# Side-chain replacements in a minibinder against a Prunus zinc-binding domain

A binder at this site had to cover exposed aromatic and aliphatic side chains while accommodating the acidic and basic groups around them. The mostly helical surface belongs to a Prunus protein annotated as a predicted reverse mRNAase zinc-binding domain. All structures and binding outcomes described here were computed, and none was measured.

Target sequence: MASWAAPSEPFVKINVDAAWRKSTCRAGAGIVIRKFEGRFLGAKSVDFQAENALIAEATTLWEGCKFPKERGHNMVCFESNYLELIKSVCGSFGRGSWNLYPILTLIRNEQRYFEECRWNWTTRNCNQAADHLASLALSRRSTEVWVAWPPTSLVHILCKDGLPCPHHA

Starting 69-residue minibinder: MEEEERIREIEEMIEMFRQQLKILYTLIKRAKNNGGDPEDIEILEKLRKRIKEEMKRYKELLEELEEEQ

Backbone model:
């Protein structure tokens, strides 16, 4: 079973995920920054409105770019469990992605800040920290930032993610 | 491609621009309300202007094609 993997120095890894409610068009963004050995560097949750799930995910990735930039990180690896979004940022642009153009323009502008920038797809199971924060933003209806200490509700997920990777046979 | 297919394609483009403008309105409003980065607002406003201009051109083309009917 694959698990969340810590980045190698000098990279930081930014996991992003969105939660979206069709009935209200409310969205929650979850953003977590970690470095080698899974060490916590910061988290952000954002409450916002989105027309659909794809827009919520793209907006979250844009917020995910702004957060490490504000923290001074130049070597970044972004992870999302939304494959279509990762394809769009990597240049695989389909007709269904045309509504993303305004948000992709913002993301590409933010990308210019980073010395190295990688875009990775991951599974939902390997993105639980961001998923939890997205749900928290939606339930609390608030935007929050953590830079010194993670929220208490996130601690066990971060600890689980920090466990040594099993030996690969 | 018949004129009906061409008209449909133009209508799809106009709808795409309309959806992009709706997204832009939401993003600009959120940025202004939350004291967002002026650079982001400038990028979004510039893009909004470009998309409005493109949509206008497509609407004019559609009107011309429909007059030929």

The binder presented two helices. In helix 1, M13, M16 and Q20 met target W98, while I23 and L24 lay against target P102. In helix 2, D40, I43 and L44 covered target L106. Each design was built on, and compared with, the current lead, initially the starting sequence.

## 1. L24I, I28R and N34S

Predicted binding was improved, and this design became the current lead. Binder I24 rested on target P102 as leucine had, while positions 28 and 34 had no persistent target contact before or after. Binder Q20 gained packing against target N99, and binder D37 came near the like-charged target E110. The β-branched isoleucine may have adjusted the fit, but no replacement could be credited individually.

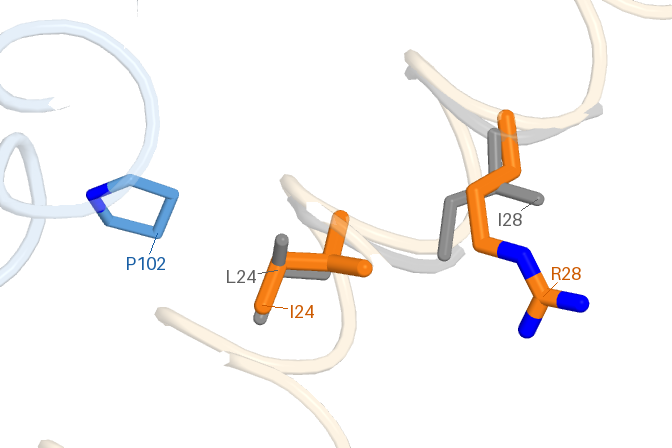
L24I and I28R with target P102, showing old side chains in gray, new ones in orange and target residues in blue. These views use one predicted model apiece and draw its polar contacts as dashes; the text counts only contacts that most of the models share.

## 2. E9M and M16R

The modelled interaction was about as strong as before, and the lead was retained. Binder position 9 remained off the interface. R16 packed on target W98 in place of methionine, plausibly because arginine's long side chain can also lie along an indole ring. Binder Q19 gained contact with W98, and Q20 exchanged target N99 for Y101.

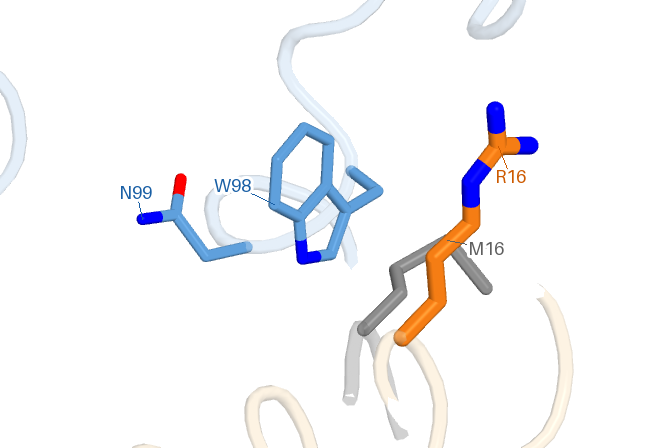
M16R beside target W98 and N99.

## 3. M13Q, I24H and L44P

These replacements were predicted to destabilize the complex severely, and no reliable binding arrangement emerged. In the lead, binder M13 had no persistent contact, whereas I24 and L44 covered target P102 and L106. Histidine brought polarity to a nonpolar contact, and proline removed a backbone hydrogen-bond donor within helix 2. Either could have accounted for the loss.

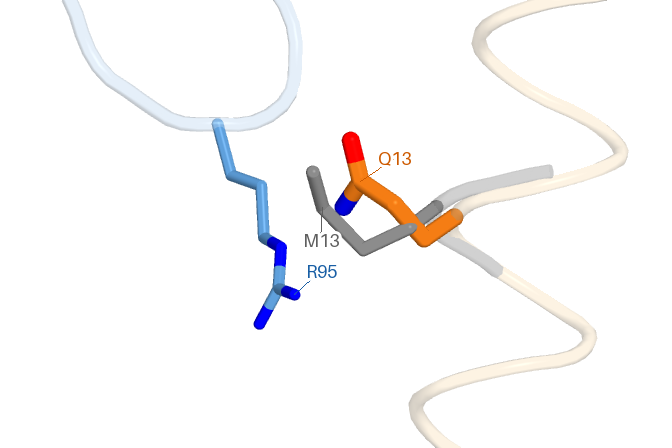
M13Q near target R95, with the variant superimposed on the earlier design's pose.

## 4. I24F and L27V

The modelled interaction became much weaker. Binder F24 only grazed target P102, although V27 kept leucine's contact with target W62 and added I103. Binder Q20 also left P102, and K22 lost its packing and salt bridge with target E51. Enlarging one side chain while shortening its neighbor may have shifted how helix 1 sat.

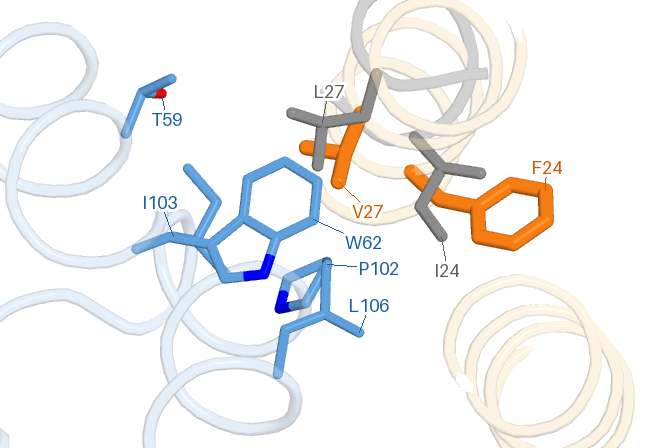
L27V and I24F among target T59, W62, P102, I103 and L106.

## 5. R30I and D40H

Predicted binding was reduced. Binder I30, in helix 1, packed on target F48 and W62 but could not reproduce arginine's salt bridge to target E63. Binder H40 kept contact with target W62 and L106 and hydrogen-bonded to E110, yet the bridges from binder positions 40 and 37 to target K66 disappeared. The added packing apparently did not compensate for the lost charge pairing.

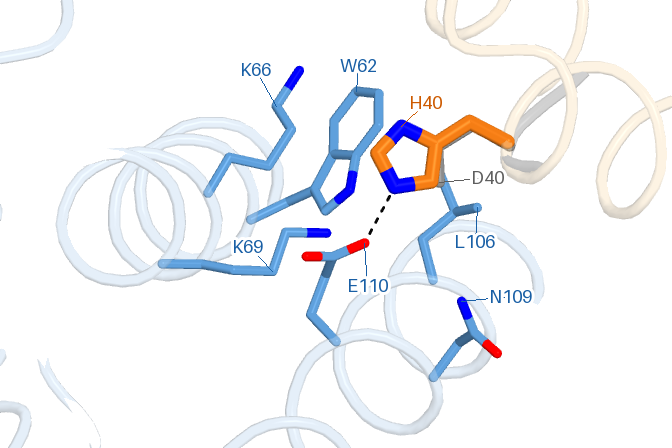
D40H with target W62, K66, L106 and E110.

## 6. I23Y, E39Y and L44F

This combination greatly reduced predicted binding and could not be placed on the target with confidence. Binder I23 had nestled among target I55, N99, P102 and I103, E39 had hydrogen-bonded to target N109, and L44 had covered target L106. Aromatic rings may have been too bulky for the aliphatic sites, though the individual effects were unresolved.

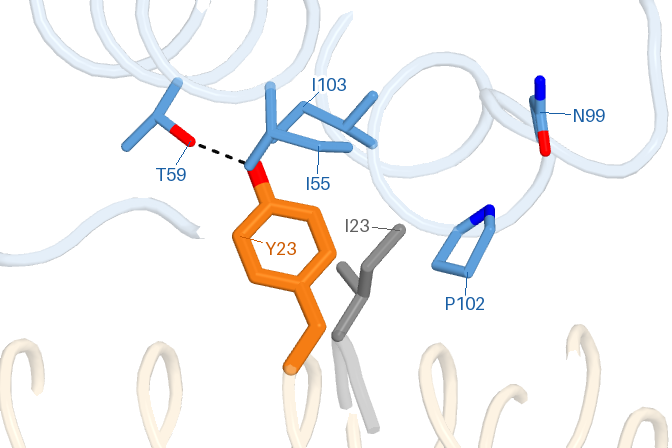
I23Y among target I55, T59, N99, P102 and I103.

## 7. K22R, I23L and E45K

Predicted binding was essentially unchanged, so the lead stood. Binder R22 preserved the salt bridge to target E51. L23 stayed on target P102 and I103 while trading I55 and N99 for L100, and binder L27 extended onto P102 and I103. Position 45 in helix 2 remained clear of the target. Retaining a positive charge at 22 and aliphatic volume at 23 probably explained the tolerance.

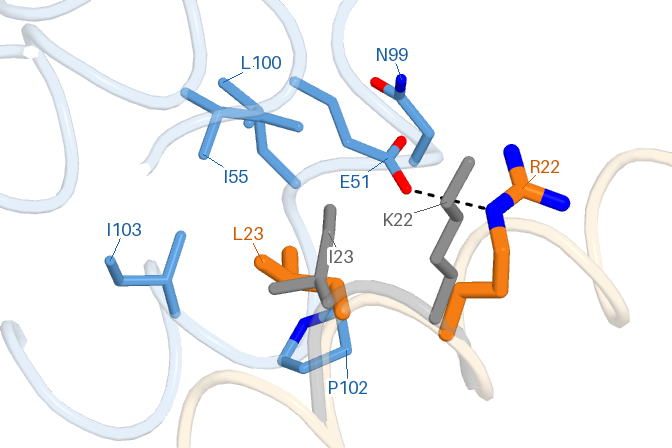
I23L and K22R with target E51, I55, L100, P102 and I103.

## 8. I23F and D40R

The pair was predicted to destabilize the complex strongly, leaving no dependable pose. Phenylalanine introduced a rigid ring where binder I23 had fitted between target I55 and I103. Arginine reversed the charge that had paired binder D40 with target K66. Crowding and repulsion were both plausible causes, even though target E110 offered arginine a potential partner.

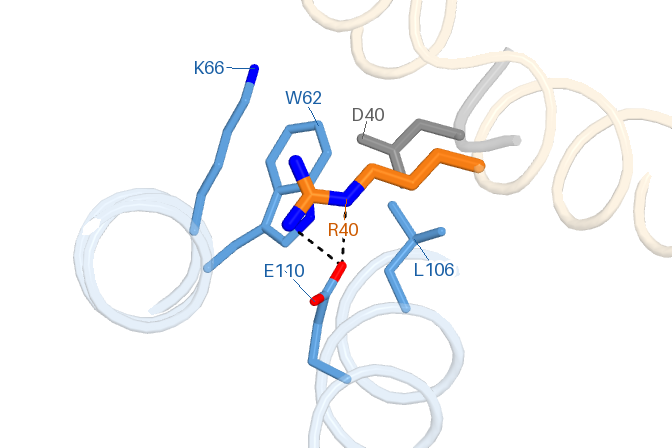
D40R beside target W62, K66, L106 and E110.

## 9. M16S and I43L

Predicted binding stayed about level, and neither replacement was kept. Binder S16 gave up packing on target W98 for a hydrogen bond to N99. L43 retained isoleucine's contacts with target L106 and N109 and added T105. Binder D37 lost its bridge to target K66 but also moved away from E110. These gains and losses may have offset one another.

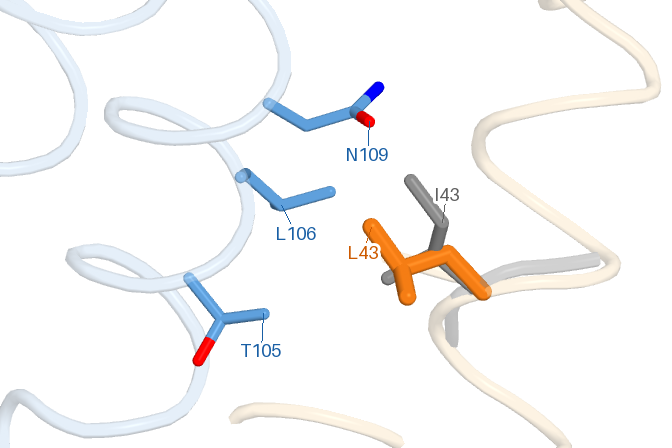
I43L against target T105, L106 and N109.

## 10. E12K, M13R and K22I

The modelled interaction became neither clearly stronger nor weaker, and the lead remained. Binder E12 had only brushed target R95, and neither K12 nor R13 held a target contact. I22 scarcely reached target E51 and could not form lysine's salt bridge, suggesting that this pairing with a target loop was dispensable here.

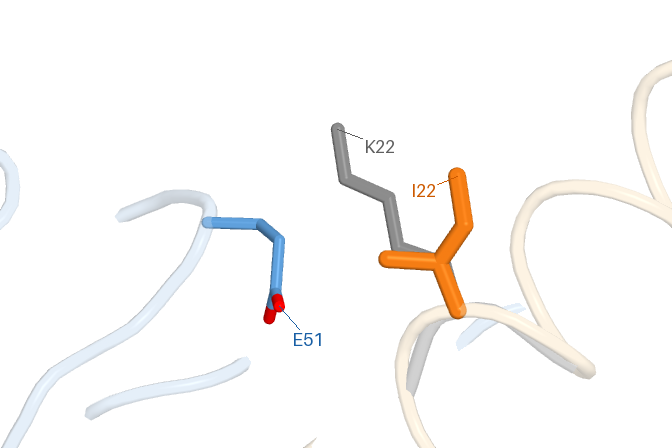
K22I next to target E51.

## 11. K22F, D37Q and R50M

The modelled interaction weakened. Binder F22 packed on target E51 without a salt bridge. Q37, in the binder's loop, no longer paired with target K66, and binder D40 lost its bridge to that lysine too. M50 gave up arginine's marginal contact with target Y101. Because design 10 had tolerated losing the E51 bridge, the disengagement of K66 was a likelier explanation, as in design 5.

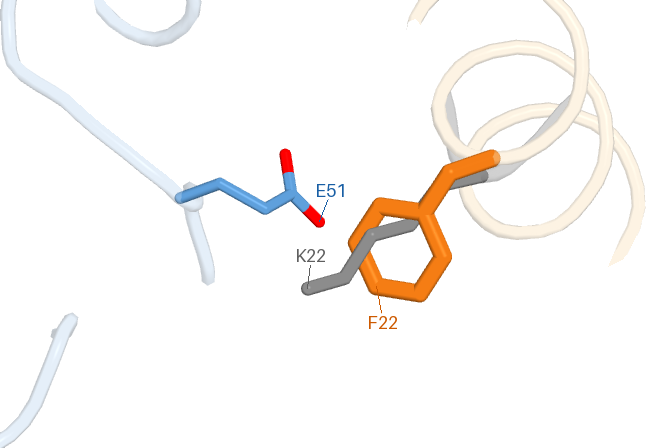
K22F next to target E51.

## 12. E12D, I23F and L44K

Predicted binding fell sharply, with no trustworthy model of the complex. Binder position 12 had been peripheral, just reaching target R95. The other replacements again put a ring into the site around target I55 and I103, and placed a charge where binder L44 had covered target L106. Each design with an aromatic residue at 23 had lost its pose, although always alongside other changes.

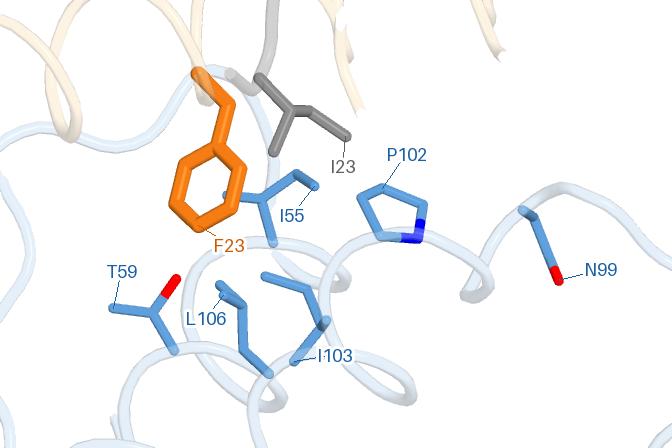
I23F among target I55, T59, N99, P102, I103 and L106.

## 13. Q20A, D40A and E45K

The modelled interaction was far weaker. Binder A20 still touched target P102 but lacked glutamine's hydrogen bond to the W98 backbone and its packing on N99. A40 kept target W62 while losing L106 and the K66 salt bridge. K45 made no lasting contact and had been tolerated in design 7, which pointed to the alanines as the probable cause.

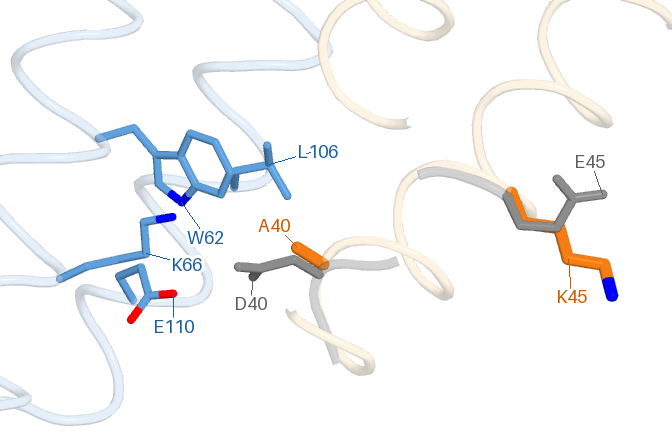
D40A and E45K, shown with target W62, K66, L106 and E110.

## 14. Q19S and R50E

These replacements were predicted to stabilize the complex, and the design became the current lead. Binder S19, like glutamine, only skimmed target N99. E50 lost arginine's faint contact with target Y101, and binder I23 ceased packing on N99. The contacts did not explain the gain, which could not be assigned to either replacement.

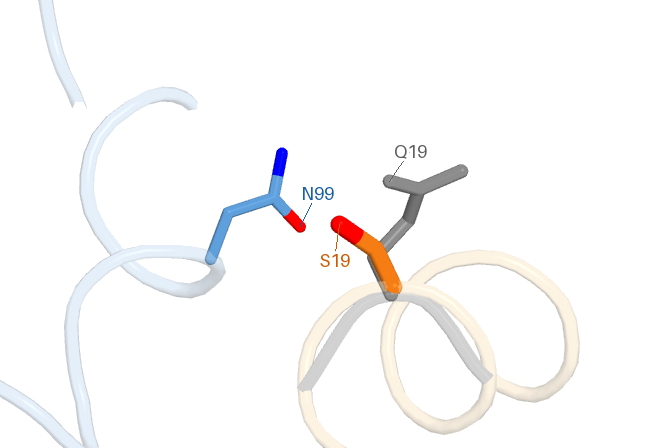
Q19S near target N99.

## 15. Q20G and D40A

Predicted binding was greatly reduced relative to the new lead. Binder G20 lost the hydrogen bond to the target W98 backbone and made only glancing contact with W98 and P102. A40 again retained only target W62, and binder K22 separated from target E51. As in design 13, polar anchors were removed from both helices, and glycine may also have loosened helix 1.

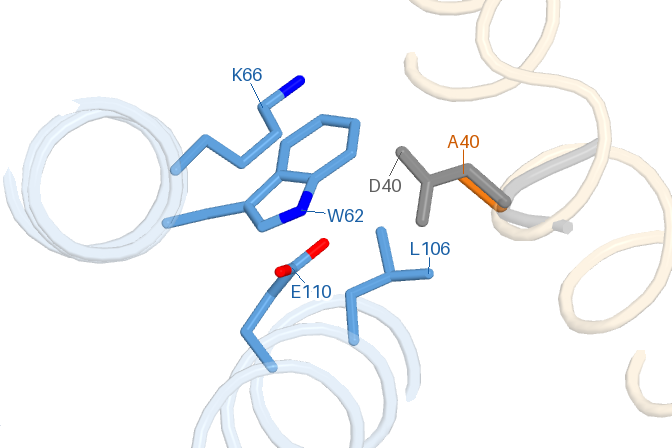
D40A with target W62, K66, L106 and E110.

## 16. L27P, R30A and L44F

A large destabilization of the complex was predicted, and no credible pose was obtained. Binder L27 had packed on target W62, R30 had touched target F48 and paired with E63, and L44 had covered target L106. Proline probably distorted helix 1, but the truncation at 30 and the added bulk at 44 could also have contributed.

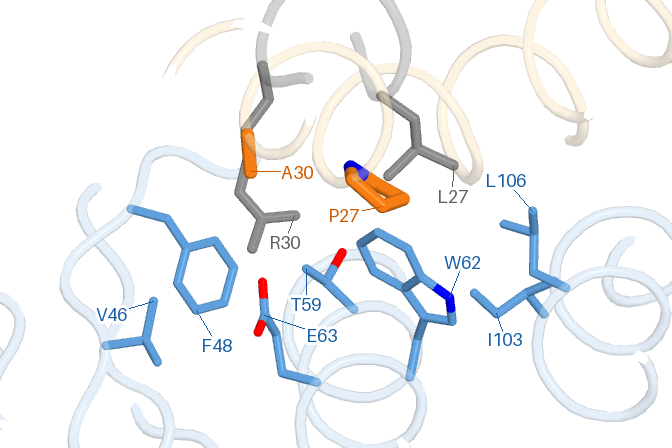
L27P and R30A, shown with target F48, W62, E63, I103 and L106.

## 17. Q20G, D40A and L47A

Predicted binding was reduced. Binder G20 and A40 again lacked the hydrogen bond to target W98 and the salt bridge to target K66, respectively. A47, in helix 2, kept target Y101 but lost P102 and T105, while binder D37 left K66. The decline was smaller than in design 15 despite the further truncation, a difference the contacts did not account for.

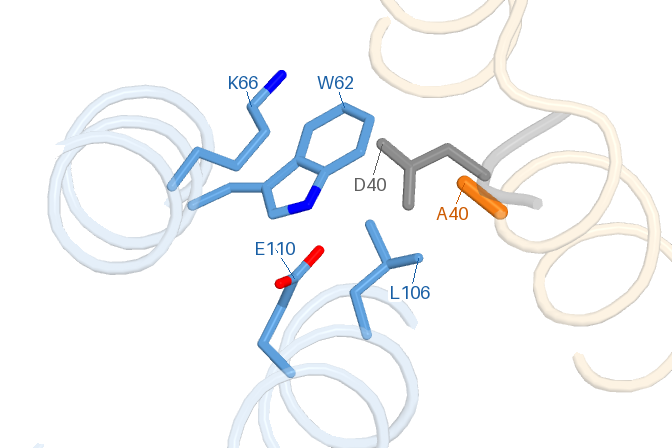
D40A beside target W62, K66, L106 and E110.

## 18. M16K and E54K

The modelled interaction became weaker. Binder K16 still packed on target W98, position 54 remained off the interface, and binder Q20 shifted its packing from target N99 to W98. Repulsion from target R95 was conceivable, but arginine at 16 had been tolerated in design 2, so the cause remained uncertain.

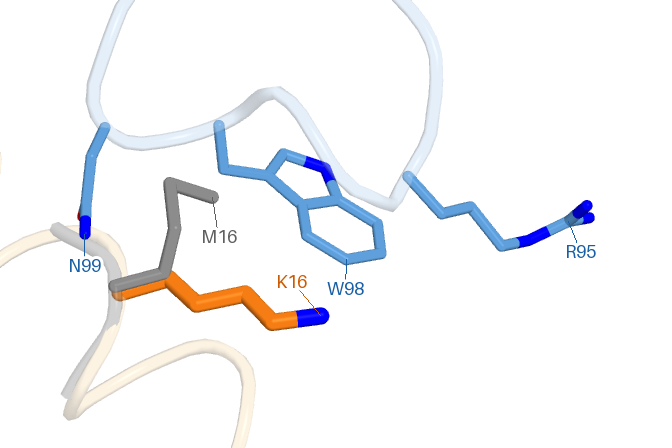
M16K with target R95, W98 and N99.

## The final design and the target's preferences

Design 14 was the best overall, carrying L24I, I28R, N34S, Q19S and R50E. Its predicted binding was much improved over the start, and its interface was modelled with confidence.

Final sequence: MEEEERIREIEEMIEMFRSQLKIIYTLRKRAKNSGGDPEDIEILEKLRKEIKEEMKRYKELLEELEEEQ

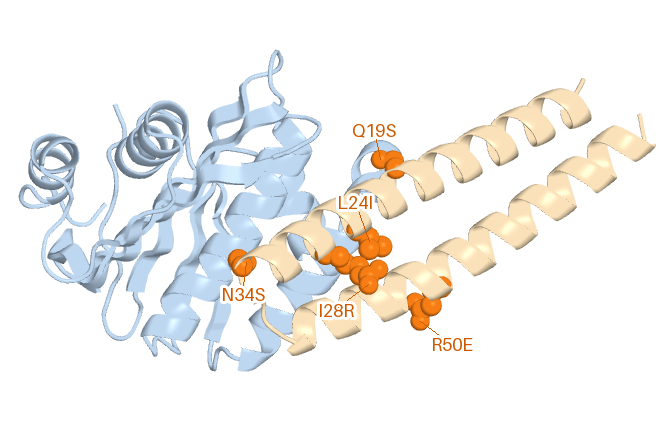
The final complex, with the target in pale blue, the binder in pale orange and side chains differing from the start as orange spheres.

The predictions favored an aliphatic center: binder I23 and I24 around target P102, L27 on target W62, I43 and L44 on target L106, and L47 against target Y101, P102 and T105. Leucine was tolerated at 23 and 43.

Around that center, they favored binder Q20 hydrogen-bonded to the target W98 backbone, R30 paired with target E63, and acidic residues at 37 and 40 facing target K66. Binder positions 12, 13, 16 and 22 appeared more permissive, and position 50 did not need to touch the target.

Because replacements were always combined, the cautions remained inferences. The predictions disfavored designs with aromatic rings at binder positions 23, 24 or 44, a charge at 44, proline within either helix, joint truncation of Q20 and D40, or loss of all charge pairing with target K66.